# Substitutions in a minibinder against a bacterial methionine sulfoxide reductase

The binder covers a surface of bacterial peptide-methionine (S)-S-oxide reductase where cysteines lie among aromatic side chains. On one flank is a stretch bearing histidine, leucine and lysine, and on the other a helix presents proline, phenylalanine, asparagine and valine.

Target sequence: MQRIGFGGSCYWCTEAIFRSLVGVEKVEQGWIQAKQLGDFAEGVIVAFDESKISLQSLIEIHLHTHSATSEHALREKYRSAVYILDGHQRLQAQESLALLQGDFEQPLVTQVLDFKDFKLSKPEYQDYYFSDPDKPFCVNVITPKLRALMDKFDNKLTNEAKSVITKQS

Starting minibinder, 63 residues: QSPEFLAIRARVLEKAKKLIERNDSPELRFLYFEYESGEITADQLLKLVEVVIKGEQAYRARQ

Here is the predicted structure of the unmutated complex.
């Protein structure tokens, strides 16, 4: 069981993506601070079973499910990052980004950052999608993103997640 | 693109911005970020903002 942080999109969208994956045991949604930076950004802490899903697969899925090549003024809030907890994860993340750059025509803006602190978002925001997928933001914004996830990474999603996603029509 | 087309696009964007300001929420602020990052167009932004606002009204009415 490992833990790792991800940022790059709204934390409701990011939470739903990782919560859908086989081998992901827990997703905590909130605000992450890196040692290199002072400001907190939206993100998630993912607990995963490396025997069921690799760190490289988690990074691959993350890069294909947010605007990983877009530089933007609001990137301070939606910082594109993998937040590592140790040197082994740092090497894996750096190697994964180098390998996965080939999937993208533009340079990846995703950074490998050292985790420093995490603040959980409001209790009513946790499990935002799967607790009530009928909310308008879920129906109109998150479900389309999860369908794209399912189209590209079908064998990485749990049957339970696929059932919820397809019911949203 | 013609000056008329660009003027229409500018009005669409201004309408979306006003709706976001009047209805301020984390949901709508994120949609604006998607527009600014190039993931959606000004037309798509306005459509999604309107659908989310209208959907929230209908969703609350059912509760």
């Amino acid at each position: 069981m490992q833990r790792i942080g991800f940022g790059g999109s709204c934390y409701w969208c990011t939470e739903a993506i990782f919560r859908s994956l086989v081998g992901v045991e827990k997703v905590e949604q909130g605000w992450i601070q890196a040692k290199q930076l002072g400001d907190f950004a939206e993100g998630v802490i993912v607990a995963f079973d490396e025997s069921k899903i690799s760190l490289q697969s988690l990074i691959e899925i993350h890069l294909h499910t947010h605007s990983a090549t877009s530089e933007h003024a609001l990137r301070e809030k939606y910082r594109s990052a993998v937040y590592i907890l140790d040197g082994h994860q740092r090497l894996q993340a750096q190697e994964s980004l180098a390998l996965l750059q080939g999937d993208f025509e533009q340079p990846l803006v995703t950074q490998v950052l050292d985790f420093k602190d995490f603040k959980l978002s409001k209790p009513e925001y946790q499990d935002y999608y799967f607790s009530d997928p009928d909310k308008p933001f879920c129906v109109n914004v998150i479900t389309p993103k999860l369908r794209a996830l399912m189209d590209k990474f079908d064998n990485k999603l749990t049957n339970e997640a696929k059932s919820v996603i397809t019911k949203q029509s | 693109q013609s000056p008329e087309f660009l003027a229409i696009r500018a009005r669409v964007l201004e309408k979306a911005k006003k709706l976001i300001e009047r209805n301020d929420s984390p949901e709508l602020r994120f949609l604006y970020f998607e527009y600014e990052s190039g993931e959606i167009t000004a037309d798509q932004l306005l459509k999604l903002v309107e659908v989310v606002i209208k959907g929230e009204q209908a969703y609350r009415a059912r509760q």

All structures and binding outcomes here are computed predictions, with no affinity measurements behind them.

At the start, helix 2 of the binder supplies most of the contacts. Its Pro26 and Glu27 rest against target Trp12, and Glu27 also hydrogen bonds to target Tyr128. Its Phe30 and Phe33 both meet target Tyr78. From helix 3, binder Tyr59 hydrogen bonds to target Asp132. Each step below modifies the baseline, meaning the best design so far, and is judged against it.

Step 1. G55A is predicted to bind more loosely than the baseline. Binder Gly55, in helix 3, only grazes target Pro136, whereas alanine rests its methyl group against the proline ring. The added contact brings no benefit, perhaps because the absence of a side chain lets the helix approach closely. Gly55 stays.

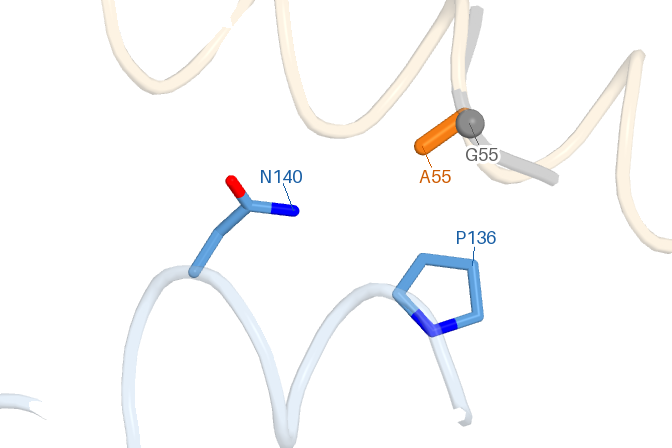
G55A beside target Pro136 and Asn140, with the old residue in gray, the new one in orange and the target residues in blue. The close-ups each come from a single predicted structure, whose polar contacts are dashed; the text follows the consensus of the predictions, so the two can differ.

Step 2. L48K appears, in the prediction, to impair binding. Binder Leu48, in helix 3, has only marginal contact with target Asn140, while lysine hydrogen bonds to that residue's backbone. The new bond does not explain the loss. One possibility is that leucine supports the binder's own hydrophobic packing, which a charged side chain would do poorly. Leu48 is retained.

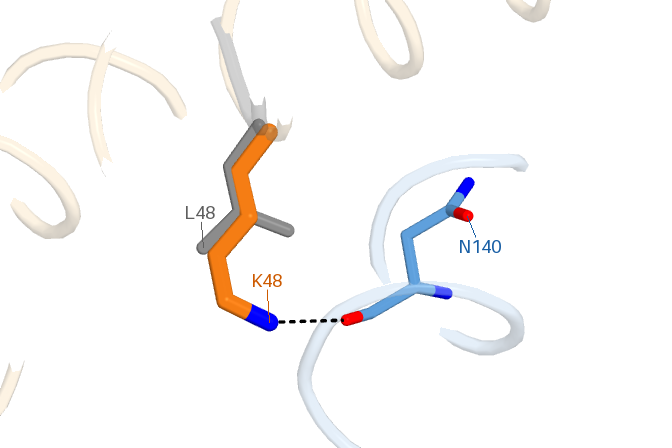
L48K beside target Asn140.

Step 3. When L48E is introduced into the baseline, predicted binding is greatly weakened. The variant cannot be placed reliably on the target, so there are no new contacts to interpret. Both charges fare worse than leucine at binder position 48, which suggests a need for nonpolar character there. The baseline stands.

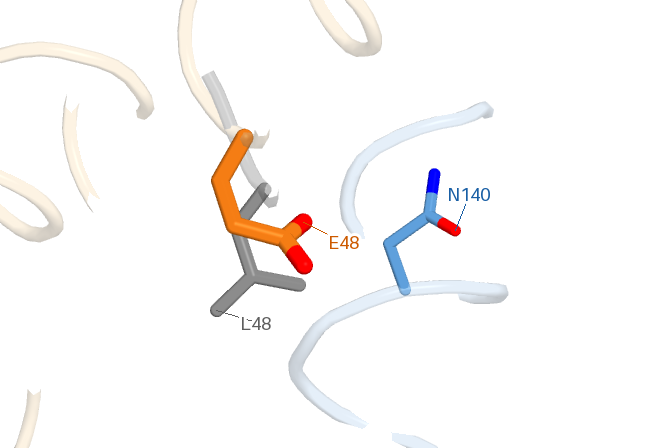
L48E with target Asn140.

Step 4. For the L31F variant, modelled binding deteriorates. Binder Leu31, in helix 2, lies against target Val141. A rigid aromatic ring may fit this space less well, but the variant yields no dependable binding geometry with which to check that idea. Leu31 is kept.

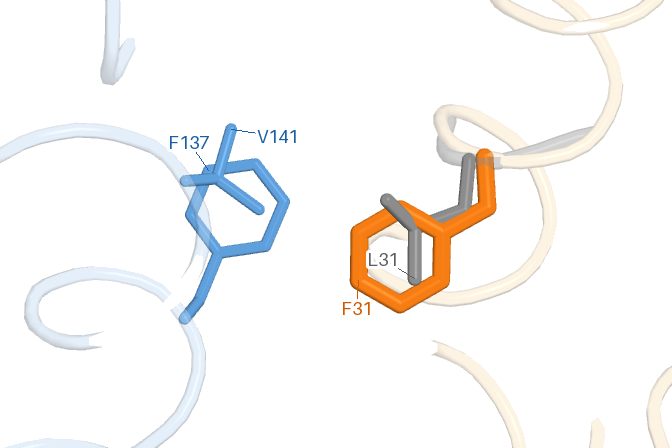
L31F near target Phe137 and Val141.

Step 5. Versus the baseline, the F33D variant is predicted to be much the stronger binder. Binder Phe33, in helix 2, contacts target His72, Leu74 and Tyr78. Aspartate still touches the last two, and adds a salt bridge to target Lys77 and a hydrogen bond to Tyr78. Binder Ser37 now settles against target His72. The gain plausibly arises because a carboxylate satisfies charged and polar groups that the phenyl ring leaves unpaired. F33D enters the baseline.

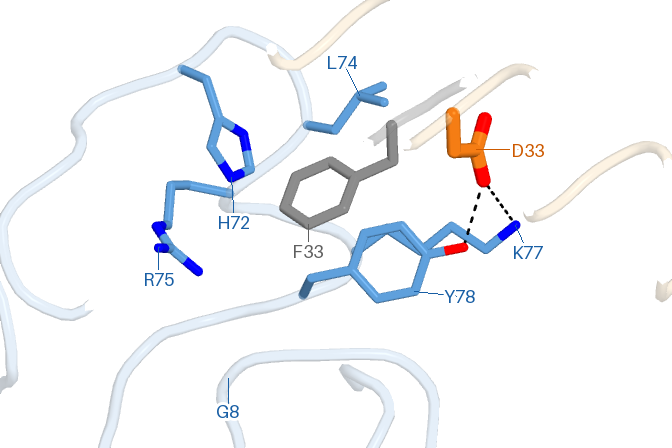
F33D among target His72, Leu74, Lys77 and Tyr78.

Step 6. F30R is predicted to be about indistinguishable from the baseline. Binder Phe30, in helix 2, sits against target Cys10, Tyr78 and Phe137. Arginine trades the Tyr78 contact for target Tyr11 and Trp12, hydrogen bonds to Tyr11 and forms a salt bridge with target Glu42. Binder Pro26 also reaches target Tyr125. However, the new positive charge lies near target Lys77, and repulsion, together with the cost of stripping water from arginine, may cancel the gains. The substitution is not adopted at this step.

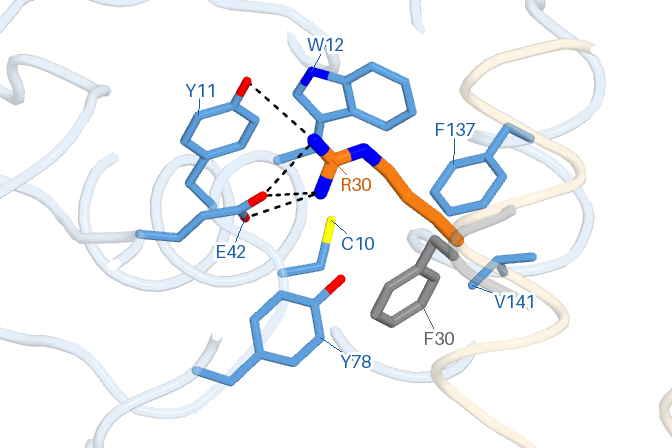
F30R among target Cys10, Tyr11, Trp12, Glu42, Tyr78 and Phe137.

Step 7. G55L appears to impair computed binding. Leucine presses on target Pro136, which glycine hardly reaches. Elsewhere, binder Pro26 gains contact with target Tyr125, while binder Val51 parts from target Asn140. As with alanine, a side chain here may interfere with the seating of helix 3. Gly55 remains.

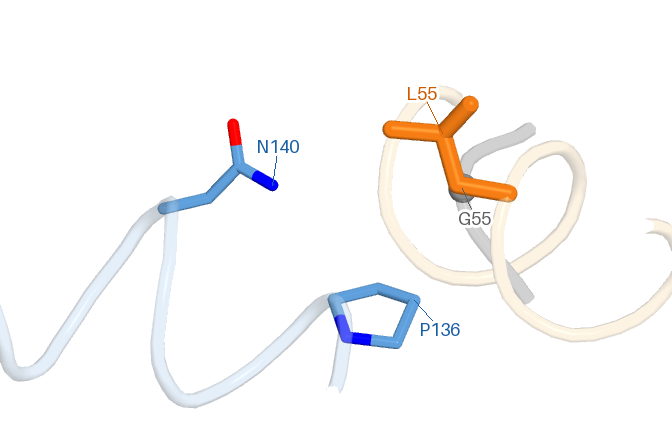
G55L beside target Pro136 and Asn140.

Step 8. When L31Y+S37L+Y59K is introduced into the baseline, predicted binding is greatly weakened. In binder helix 2, Tyr31 turns a faint contact with target Val141 into packing against both Val141 and Phe137, with a hydrogen bond to the Phe137 backbone. Binder Leu37 keeps serine's contact with target His72 and adds Leu74. In helix 3, however, Lys59 gives up tyrosine's hydrogen bond to target Asp132 and its packing along Asp134, Lys135 and Pro136. The binder also loses hydrogen bonds to target Tyr128 and Ser67, and its Val51 leaves target Asn140. These losses probably outweigh the gains, although no single substitution can be blamed. All three are discarded.

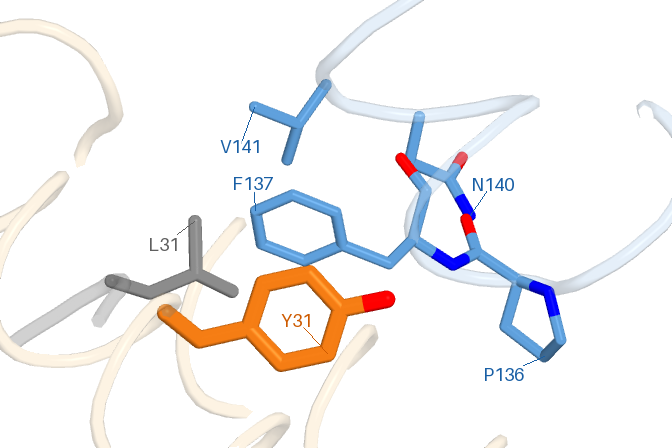
L31Y near target Pro136, Phe137, Asn140 and Val141.

Step 9. For the V52L variant, modelled binding improves. Binder Val52, in helix 3, scarcely reaches target Pro136 and Asn140. Leucine, longer by one carbon, fits against both, although binder Glu56 loses its own contact with Pro136. The extra reach seems to fill a gap between the proteins. V52L joins F33D in the baseline.

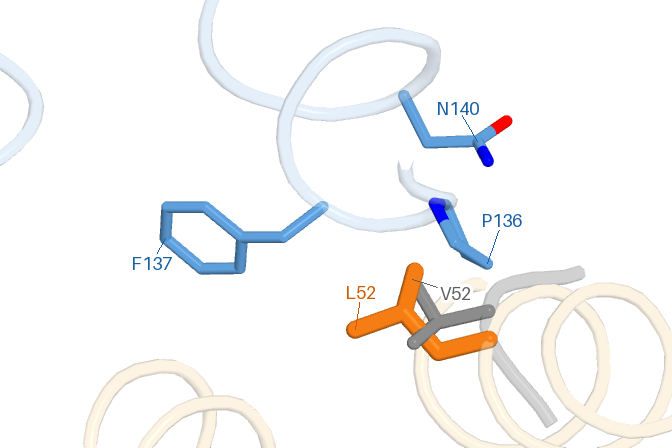
V52L beside target Pro136, Phe137 and Asn140.

Step 10. Versus the baseline, the E27A+L52V+Y59W variant is expected to be the weaker binder. Binder Ala27 still touches target Trp12 and Phe137 but cannot make glutamate's hydrogen bond to Tyr128. Binder Val52 keeps target Pro136, yet both it and binder Val51 lose Asn140. Binder Trp59 preserves the hydrogen bond to target Asp132 but packs only against Lys135. New contacts from binder Pro26 and Phe30 apparently fail to compensate. Each substitution removes an interaction, so the loss cannot be apportioned, and none is kept.

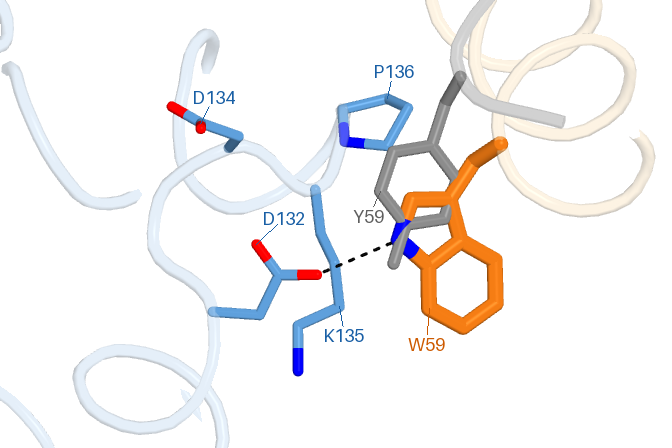
Y59W beside target Asp132, Asp134, Lys135 and Pro136.

Step 11. E36Y is predicted to bind about as tightly as the baseline. Binder Glu36, in helix 2, brushes target Leu74, and tyrosine lies against both Ala73 and Leu74. This patch of target loop may be too exposed for extra coverage to matter. Glu36 stays.

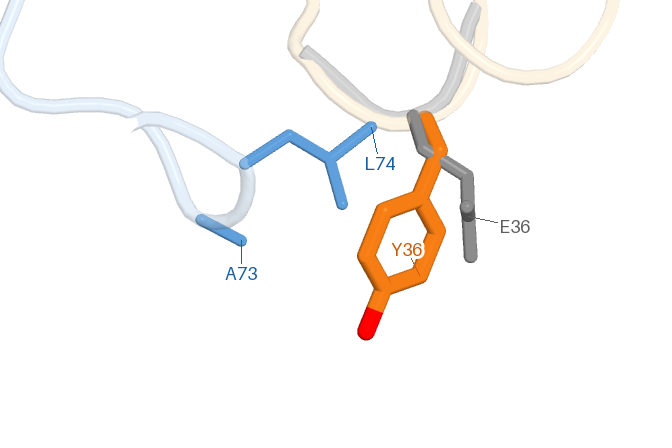
E36Y beside target Ala73 and Leu74.

Step 12. D33F appears, in the prediction, to impair binding. Restoring phenylalanine at binder position 33 gives contacts with target His72, Arg75 and Tyr78, but removes the salt bridge to Lys77 and the hydrogen bond to Tyr78. Binder Arg29 again lies close to the like charge of target Lys77. This reversal supports the inference from step 5 that polar pairing matters more here than bulk. Asp33 is retained.

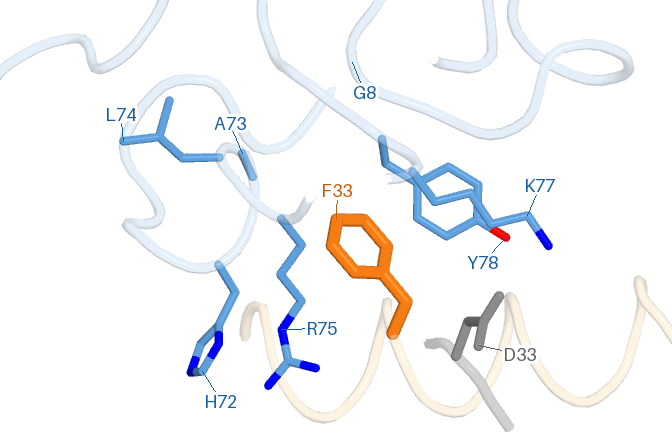
D33F among target His72, Leu74, Arg75, Lys77 and Tyr78.

Step 13. When F30R+E34F+V51T is introduced into the baseline, predicted binding is improved. Binder Arg30 makes the contacts seen in step 6 and adds a hydrogen bond to target Tyr78, though it remains near Lys77. Binder Phe34, a helical turn away, exchanges glutamate's salt bridge to target Lys145 for nonpolar contacts with Cys10, Phe137 and Val141. Binder Glu39 takes over that salt bridge and releases target Ser67. In helix 3, Thr51 touches target Asn140 more lightly than valine does. Since F30R alone is neutral in an earlier baseline, one reading is that Phe34 supplies aromatic packing while Arg30 serves the polar groups. The individual contributions are not separated, however. All three enter the baseline.

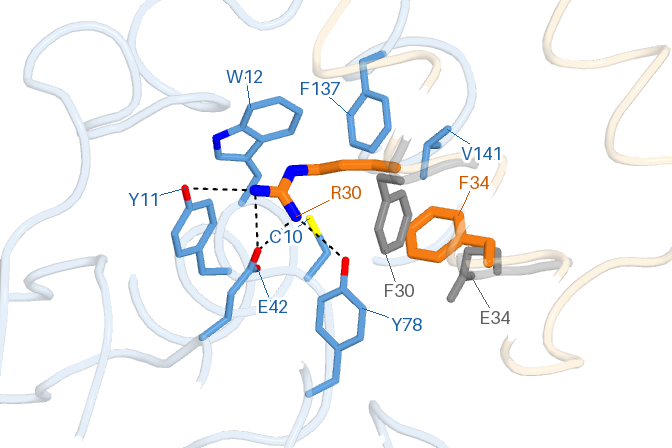
F30R+E34F among target Cys10, Tyr11, Glu42, Tyr78, Phe137 and Val141.

Step 14. For the G55W variant, computed binding deteriorates. Tryptophan extends glycine's slight contact with target Pro136 into packing on both Pro136 and Val139. Small, medium and large side chains at binder position 55 all add contact and all fare worse, which suggests that helix 3 needs clearance here. Gly55 is kept.

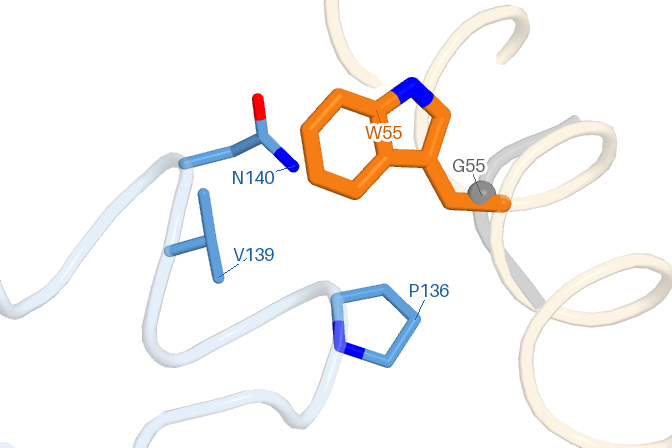
G55W beside target Pro136, Val139 and Asn140.

Step 15. Versus the baseline, the E27K+D33L+F34D variant is predicted to be much the weaker binder. No trustworthy arrangement of the complex emerges, so any explanation rests on the baseline's contacts. Binder Lys27 reverses the charge of the side chain that bonds to target Tyr128, binder Leu33 cannot pair with target Lys77, and binder Asp34 puts a charge where a ring meets target Phe137 and Val141. Any of these could contribute, and the baseline is unchanged.

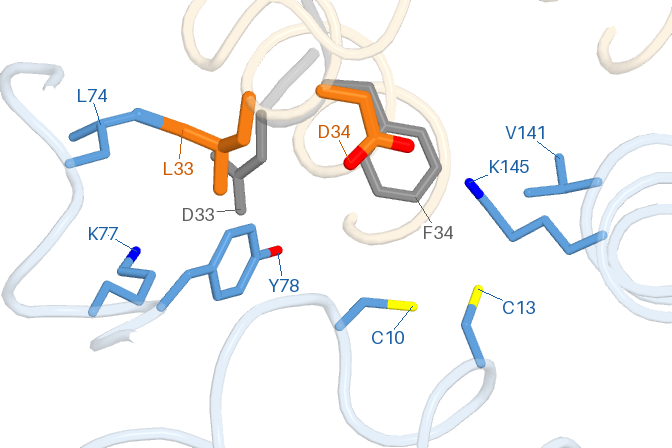
D33L+F34D with target Cys10, Leu74, Lys77, Tyr78, Val141 and Lys145.

Step 16. E27K+D33S+R62I is expected to bind far more loosely than the baseline. Its position on the target is too uncertain for contacts to be assigned. Binder Ser33 is polar but lacks the charge to pair with target Lys77, while Ile62 replaces a helix 3 arginine that only skims target Asp134. As in step 15, the binder loses both Glu27 and Asp33, which points to those acids without isolating either. The substitutions are dropped.

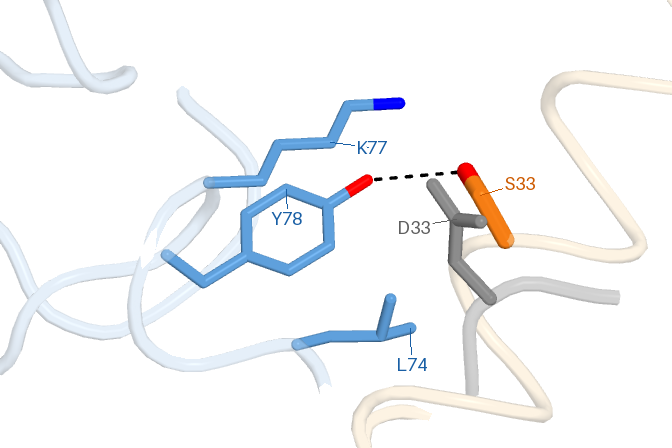
D33S beside target Leu74, Lys77 and Tyr78.

The best design is the baseline reached in step 13, which carries F30R+D33's parent substitution F33D, along with E34F+V51T+V52L. It is predicted to bind far better than the starting design, and its interface is modelled with confidence.

Final sequence: QSPEFLAIRARVLEKAKKLIERNDSPELRRLYDFYESGEITADQLLKLVETLIKGEQAYRARQ

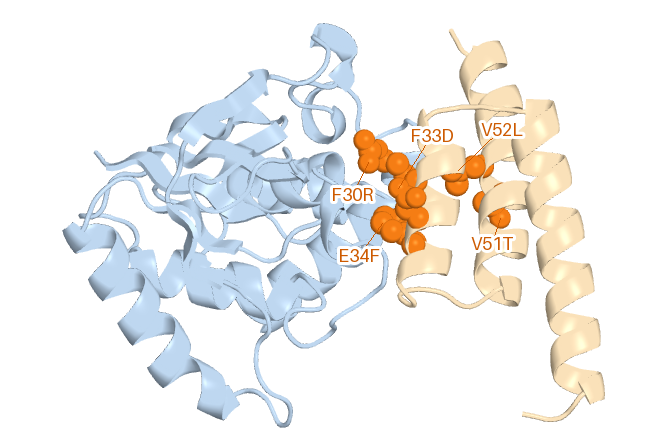
The final complex, with the target in pale blue, the binder in pale orange and the side chains that differ from the start as orange spheres.

For this target, the predictions favor a binder whose helix 2 combines polar pairing with nonpolar packing. The clearest preference is aspartate at binder position 33, facing target Lys77 and Tyr78. Binder Arg30, paired with target Glu42, and binder Phe34, against target Cys10, Phe137 and Val141, are favored as a set with Thr51. In helix 3, position 52 benefits from leucine's reach toward target Pro136 and Asn140. Binder Glu27 and Tyr59, which hydrogen bond to target Tyr128 and Asp132 respectively, seem worth preserving, although that evidence comes only from combined substitutions.

The predictions disfavor replacing binder Gly55, placing a charge at position 48, enlarging Leu31 to phenylalanine and removing the acid at position 33. Added contact alone is a poor guide, since several variants gain contacts without any predicted gain in binding.